The site addressed here on the bacterial addiction module toxin RelE is a largely helical surface where aliphatic and aromatic side chains lie among acidic and basic ones. A binder must cover the nonpolar groups while leaving the neighboring charges paired or solvated. The binder is a nanobody, and both chains are numbered sequentially, without an antibody numbering scheme. Every structure and effect described comes from computational prediction, not measurement.

Target sequence: MARYTIKYTSQFRKQLKTVKKRGKRFDKLEMVIDLLANDSLLPEEYRDHALTGNWVNHKECHIEPDWLLIYYKQDDVLVLTLVATGTHSDLF

Starting nanobody: QVQLVESGGGLVQPGGSLRLSCAASGFSISNHGVTWVRQAPGKGPEWIATIYGSGNIRYDDSTKGRFTISRDNAKNTLYLQMTSLKPEDTALYYCAKFSLEGLLKNRELYAYRGPGTQVTVSS

In silico complex, binder last:
């Protein structure tokens, strides 16, 4: 399986700072990002799924029940873009 | 400074075995996910296996059962034991790590990798 190049938005970086201030450790999020970048199936508990509406063409997974990652992939150029992270209240 | 240095590659006959090593410095492999990747000439990089800080292990299906990832936390070293090697396993093998802490500190999402070690499977 080909590995995706990981990119991020300024929104993602800002929200990651907020997540760290809340005391969250990054190892779970790093593991999920690594699985996504290697095009590996996420365990079912991460509830990976496509979004609709304002988030069309994006996917969401749950790092923890109330800790989300929003991302998208561009398979033609092998790019994984990290778009947003935080609680449901932060993102919706 | 984060560094990863691979060793143990070489020329081996089909059906043979090799053990690759990845010596890490600048971070503790017991606290992070570390990955083996391979890249053959003219192909994109291919993920092989990851061992996470938790000790959880994941393998790509194409090499599952033939390749085993492990680590020695005291030596800060990652291993890939390869068996039943085939010509299609010929590639540059390297280990890789990334860290979100670098993104916060330096605006750099580091995908650290070593220079790799060549594995050639040929009769």
């Amino acid at each position: 399986m080909a590995r995706y190049t990981i990119k991020y938005t300024s929104q993602f970086r800002k929200q990651l700072k907020t997540v760290k201030k809340r005391g969250k450790r990054f190892d779970k999020l790093e593991m999920v990002i690594d699985l996504l970048a290697n095009d590996s199936l996420l365990p079912e508990e991460y509830r990976d799924h496509a979004l609709t509406g304002n988030w069309v063409n994006h996917k969401e997974c749950h790092i923890e029940p109330d800790w989300l990652l929003i991302y998208y992939k561009q398979d033609d150029v092998l790019v994984l873009t990290l778009v947003a992270t935080g609680t449901h209240s932060d993102l919706f | 400074q984060v560094q990863l240095v691979e060793s143990g590659g070489g020329l081996v006959q089909p059906g043979g075995s090799l053990r690759l090593s990845c010596a890490a410095s600048g971070f503790s492999i017991s606290n992070h996910g570390v990955t083996w990747v391979r890249q053959a000439p003219g192909k994109g990089p291919e993920w092989i296996a990851t061992i996470y800080g938790s000790g959880n292990i994941r393998y790509d299906d194409s090499t599952k059962g033939r390749f085993t990832i492990s680590r020695d936390n005291a030596k800060n070293t990652l291993y890939l034991q390869m068996t039943s090697l085939k010509p299609e396993d010929t590639a540059l093998y390297y280990c890789a790590k990334f860290s979100l802490e670098g993104l916060l500190k330096n605006r750099e999402l580091y995908a650290y990798r070593g220079p790799g070690t060549q594995v050639t499977v040929s009769s």

The starting model binds through CDR3. Binder Leu100 lies against target Leu16, Phe26, Leu29, Glu30 and Ile33, with binder Phe98, Glu101, Leu103 and Leu104 covering adjacent surface. Each variant is built on and compared with the reference, the best design so far.

Versus the reference, the variant carrying Leu100→Phe and Arg107→Glu is predicted to be the weaker binder. It cannot be placed reliably on the target, so its contacts are unknown. Glutamate should relieve repulsion between binder Arg107 and target Arg13, whereas phenylalanine may fit the leucine's nonpolar patch poorly. The two effects are not separated.

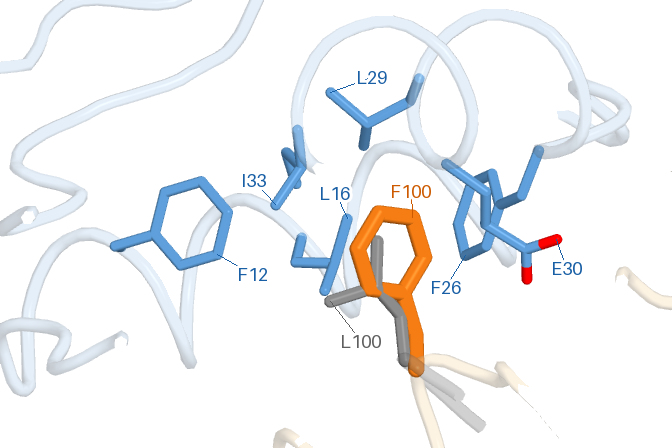
Leu100→Phe, with the old side chain in gray, the new one in orange, and target residues including Leu16, Phe26 and Ile33 in blue. Each close-up shows one of several predicted models, with close polar atoms joined by dashes; the text goes by what most predictions agree on, which may be fewer bonds.

When introduced into this binder, Ser99→His has essentially no predicted effect on binding. Either side chain at this CDR3 position only grazes target Glu30. Neighboring binder Phe98 exchanges a contact with target Asp34 for one with Ile6, and the reference is unchanged.

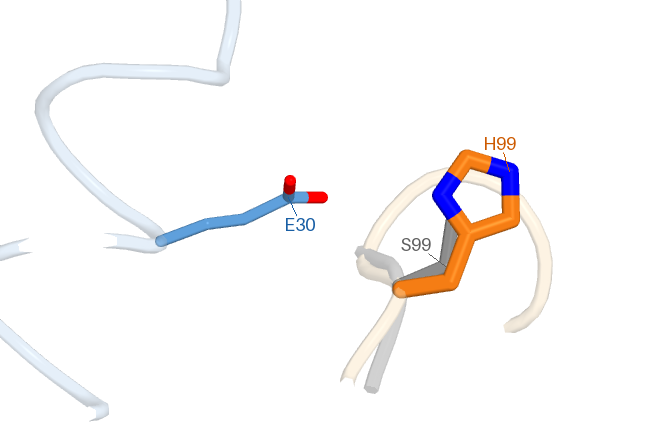
Ser99→His beside target Glu30.

Together, Ser99→Ile and Leu104→Asp are expected to make the binder hold the target less tightly. In the reference, Leu104 rests against target Leu16, Lys17, Lys20 and Phe26, and its backbone hydrogen-bonds to Arg13. The variant has no dependable bound model, and either the added charge or the branched residue at 99 could be responsible.

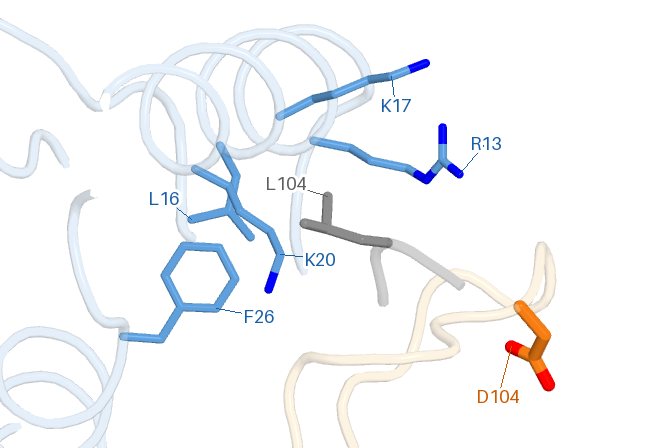
Leu104→Asp, with the variant laid onto the reference pose, near target Arg13, Leu16, Lys17, Lys20 and Phe26.

For Asn56→Leu, the computed effect on binding is neutral. The CDR2 asparagine has no consistent partner, while leucine reaches target Met31. The binder shifts, and its Asn31 and Tyr52 gain hydrogen bonds to target Arg25 and Asp34, respectively. These additions bring no net benefit, and the mutation is not retained.

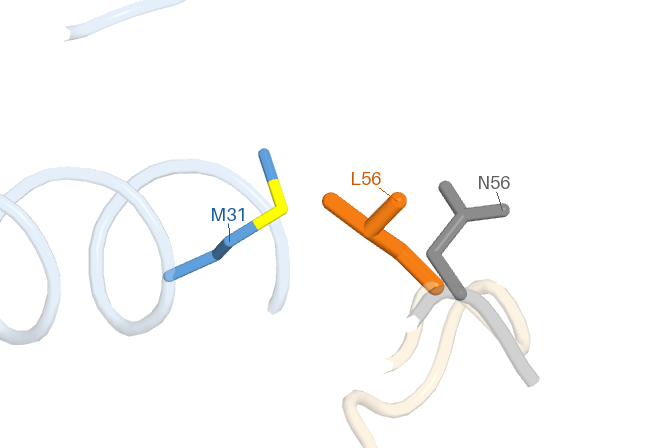
Asn56→Leu beside target Met31.

Following Leu100→Arg and Glu101→Met, the complex is predicted to be far less stable. No reliable pose emerges. The pair puts a charge at a position that faces hydrophobic side chains and removes the carboxylate that pairs with target Lys20. Either change could contribute.

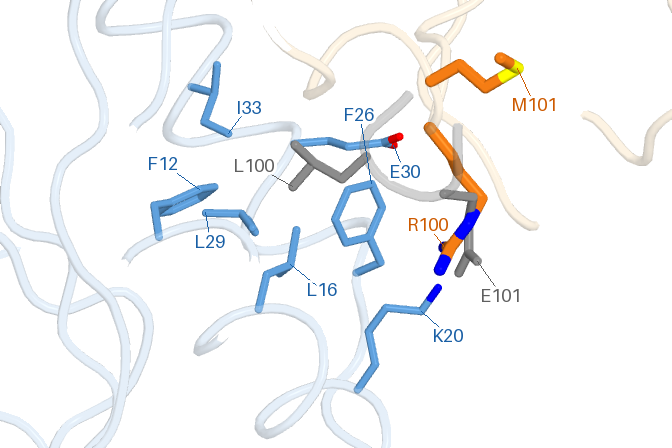
Leu100→Arg and Glu101→Met near target Leu16, Lys20, Phe26, Leu29 and Ile33.

Compared with the reference, the Leu100→His variant is modelled as a much weaker binder. This single mutation shows that position 100 is sensitive in its own right. Although the new contacts are unresolved, a flat, polar imidazole is presumably a poor substitute for leucine against target Leu16, Phe26, Leu29 and Ile33.

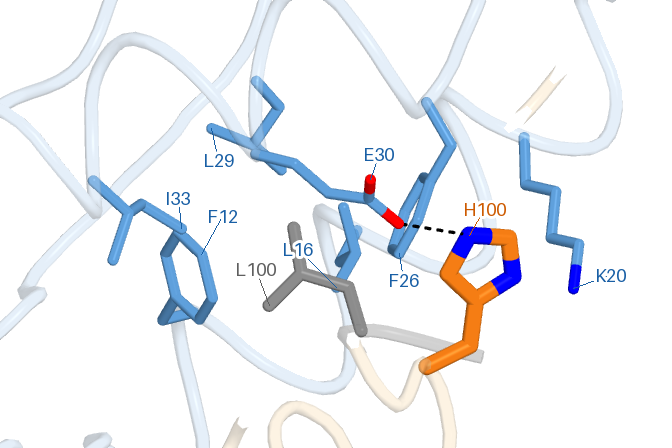
Leu100→His among target Phe12, Leu16, Phe26, Leu29 and Ile33.

Introducing Ala111→Gly leaves predicted binding about the same. Neither residue makes a lasting contact with the target, so the methyl group appears dispensable. Binder Leu100 gains a contact with target Phe12, but the reference stands.

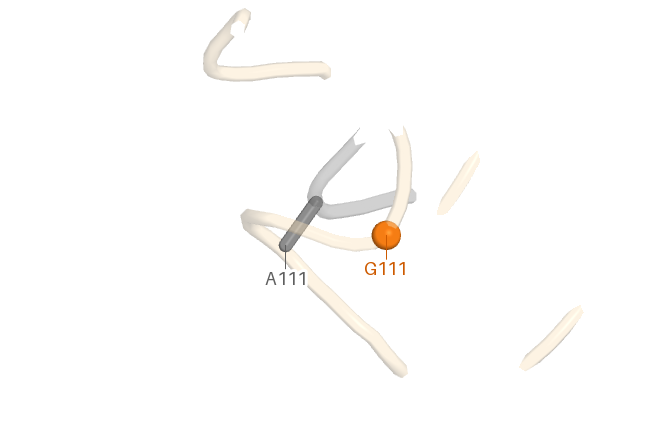
Ala111→Gly, with the reference binder laid onto the new pose and no target residue close enough to draw.

With Glu101→Ile and Leu104→Lys, the binder is expected to hold the target about as tightly as before. Ile101 still meets target Phe26 but cannot form the salt bridge to Lys20. In a shifted pose, Lys104 gives up the leucine's packing, and its backbone bonds to target Tyr8 instead of Arg13. Two changes may compensate: binder Tyr52 hydrogen-bonds to target Asp34, and binder Arg107 moves away from the like charge of target Arg13.

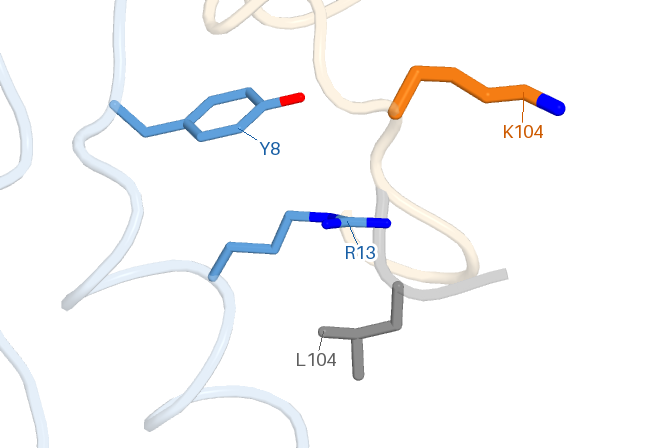
Leu104→Lys near target Tyr8 and Arg13, with the reference binder laid onto the new pose.

The computed effect of Leu104→Asp alone is neutral. The pose shifts, and aspartate keeps only the contact with target Lys17. Binder Glu101 leaves target Phe26, while binder Arg107 again separates from target Arg13. This tolerance suggests that the earlier loss with Ser99→Ile and Leu104→Asp arises from the isoleucine or from the combination.

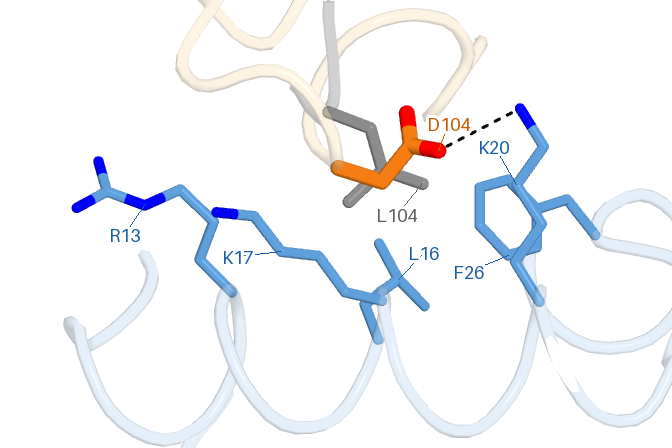
Leu104→Asp near target Arg13, Leu16, Lys17, Lys20 and Phe26.

Following Glu101→Leu, the modelled complex is about equally stable. Leucine lies against target Lys20 and Phe26 as glutamate does, but without the salt bridge. That ion pair apparently contributes little, or nonpolar contact makes up for it. The starting design remains the reference.

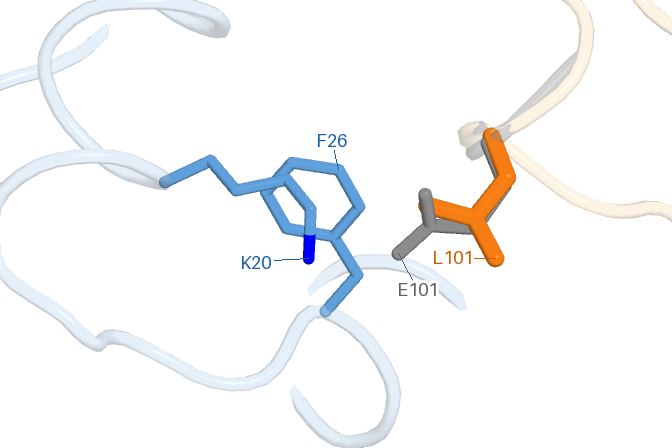
Glu101→Leu beside target Lys20 and Phe26.

Versus the reference, the variant with Arg58→Tyr and Leu100→Tyr is predicted to bind far more weakly. Its position on the target is uncertain. Binder Arg58, in CDR2, has no steady partner in the reference, so a bulky phenol at the sensitive position 100 is the likelier cause, though it is not tested alone.

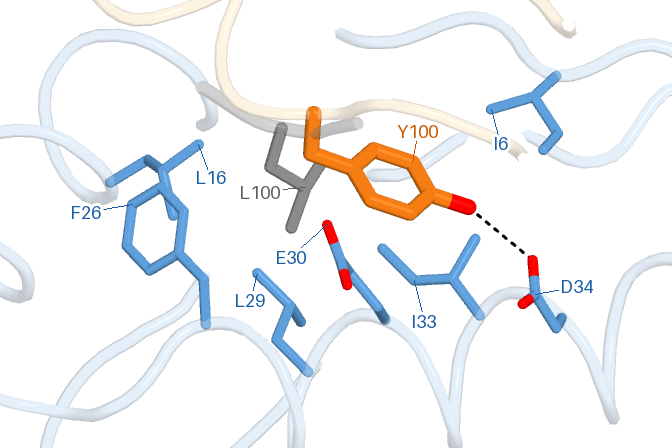
Leu100→Tyr among target Leu16, Phe26, Leu29, Glu30 and Ile33.

When introduced together, Ser54→Thr and Phe98→Leu improve predicted binding. Unlike serine, Thr54 in CDR2 engages target Asp27, Lys28 and Met31. Phe98 contacts target Glu30, Ile33 and Asp34, whereas Leu98 keeps only Asp34. The binder repositions, and its Tyr52 and Tyr110 both hydrogen-bond to that aspartate. The smaller residue at 98 may let CDR2 settle against the helix, where threonine offers an extra methyl group, but the contributions are not isolated. This variant becomes the reference.

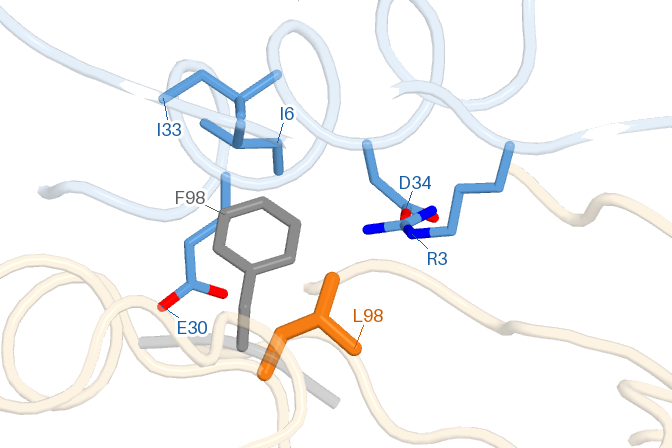
Phe98→Leu near target Ile6, Glu30, Ile33 and Asp34.

Leu100→Arg is expected to make this binder hold the target much less tightly. In the new reference, Leu100 contacts target Phe26, Leu29 and Glu30; with arginine, no trustworthy pose is found. Binder Glu101 is intact here, so arginine alone suffices for the loss, plausibly because its long, charged side chain is costly to bury.

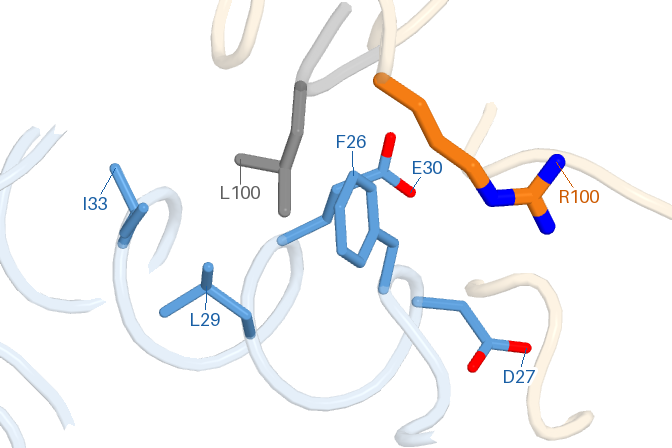
Leu100→Arg near target Phe26, Asp27, Leu29, Glu30 and Ile33.

For Arg58→Trp with Leu98→Asn, the computed effect on binding is unfavorable. In the current reference, Arg58 forms a salt bridge with target Asp34. Tryptophan forfeits it, while keeping contacts with target Leu35 and Asn38 and adding a hydrogen bond to Ser40. Asn98 replaces packing against target Asp34 with a hydrogen bond, and binder Tyr52 loses touch with target Leu35. The new bonds seem not to repay the lost ion pair and packing.

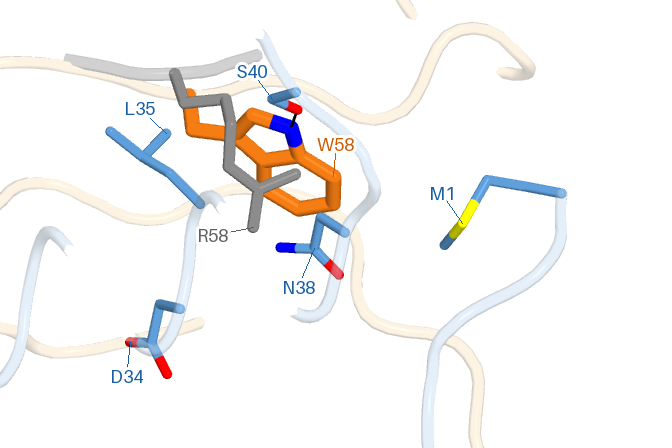
Arg58→Trp near target Asp34, Leu35, Asn38 and Ser40.

Following Thr54→Ser and Tyr110→Phe, the complex is predicted to be about as stable as before. Ser54 retains only a marginal contact with target Met31, and Phe110 lacks the hydroxyl that bonds to target Asp34. Neither lost interaction seems essential, which points indirectly to Leu98 as the source of the earlier gain. The reference keeps Thr54 and Tyr110.

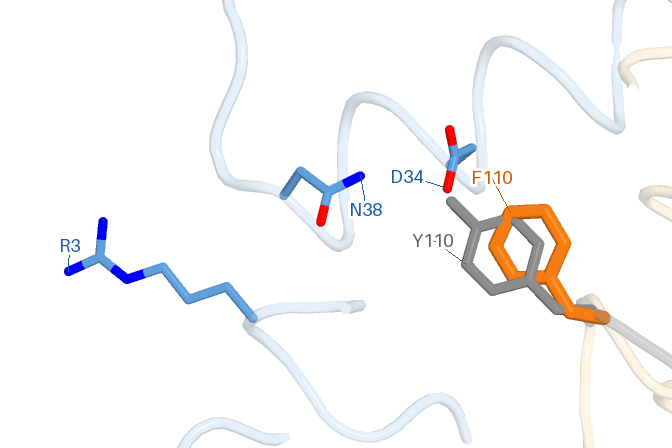
Tyr110→Phe near target Arg3, Asp34 and Asn38.

Introducing Tyr52→Arg and Leu104→Met has no appreciable effect on modelled binding. Arg52 hydrogen-bonds to target Ser40 instead of Asp34 and loses contact with Met31. As the pose shifts, Met104 leaves target Tyr8 for Arg13, Lys17, Lys20 and Phe26, still touching Leu16. Binder Tyr110 loses its bond to target Asp34, while binder Lys97 gains a salt bridge to target Glu30. The exchanges appear to balance, and neither mutation is kept.

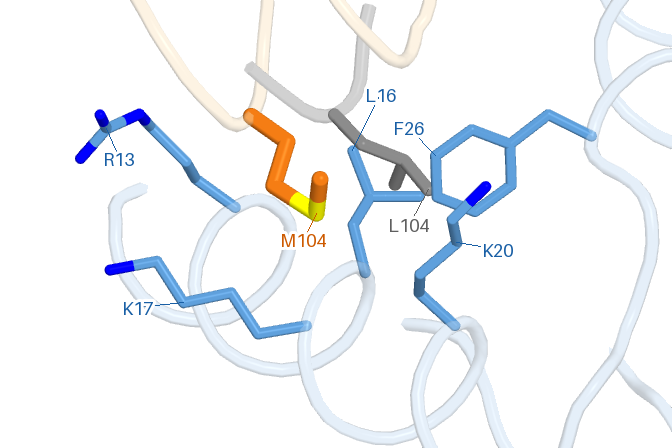
Leu104→Met near target Arg13, Leu16, Lys17, Lys20 and Phe26, with the reference binder laid onto the new pose.

Versus the reference, the Asn106→Gly variant is predicted to be the stronger binder. Asparagine makes no persistent contact and glycine only brushes target Tyr8, so direct contacts do not explain the gain. Glycine may permit a more favorable CDR3 conformation: binder Leu104 gains packing against target Phe12 and binder Tyr110 against target Asp34, while binder Leu100 releases target Glu30. The mutation is retained.

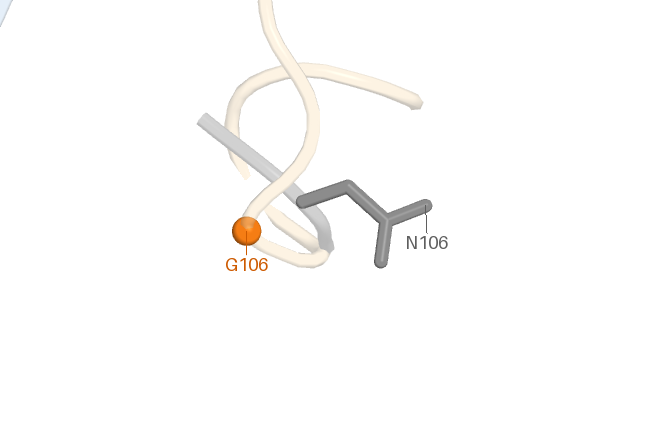
Asn106→Gly, with no target residue close enough to draw.

The best design overall carries Ser54→Thr, Phe98→Leu and Asn106→Gly. It is predicted to bind far better than the starting nanobody, with moderate confidence in the modelled interface.

Final nanobody: QVQLVESGGGLVQPGGSLRLSCAASGFSISNHGVTWVRQAPGKGPEWIATIYGTGNIRYDDSTKGRFTISRDNAKNTLYLQMTSLKPEDTALYYCAKLSLEGLLKGRELYAYRGPGTQVTVSS

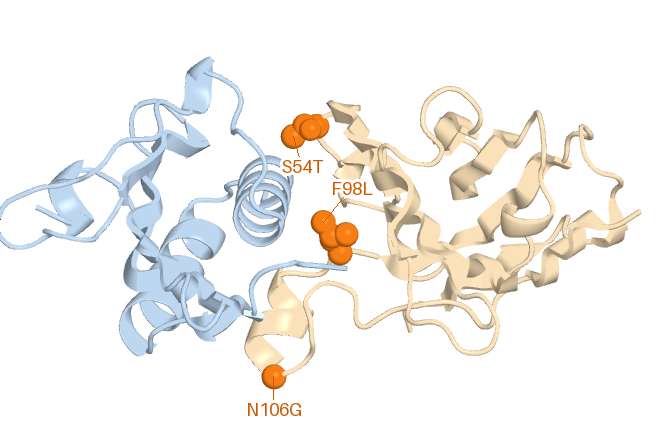
The final complex, with the target in pale blue, the binder in pale orange and the side chains that differ from the start as orange spheres.

The predictions most clearly favor leucine at binder position 100, set against target Leu16, Phe26, Leu29 and Ile33. Every variant with an aromatic or charged residue there fares worse. Binder Leu103, Leu104 and Leu109 extend the nonpolar cover toward target Ile6, Tyr8 and Phe12. Around target Asp34, the favored arrangement combines binder Leu98, a salt bridge from Arg58 and hydrogen bonds from Tyr52 and Tyr110, although each tyrosine is replaced in a neutral double variant. Glycine is preferred to asparagine at binder position 106, whereas 101 and 104 accept both charged and nonpolar residues. Besides replacing Leu100, the changes to avoid are Trp58 with Asn98, and Ile99 with Asp104. Additional contacts alone, as with binder Leu56, do not ensure stronger predicted binding.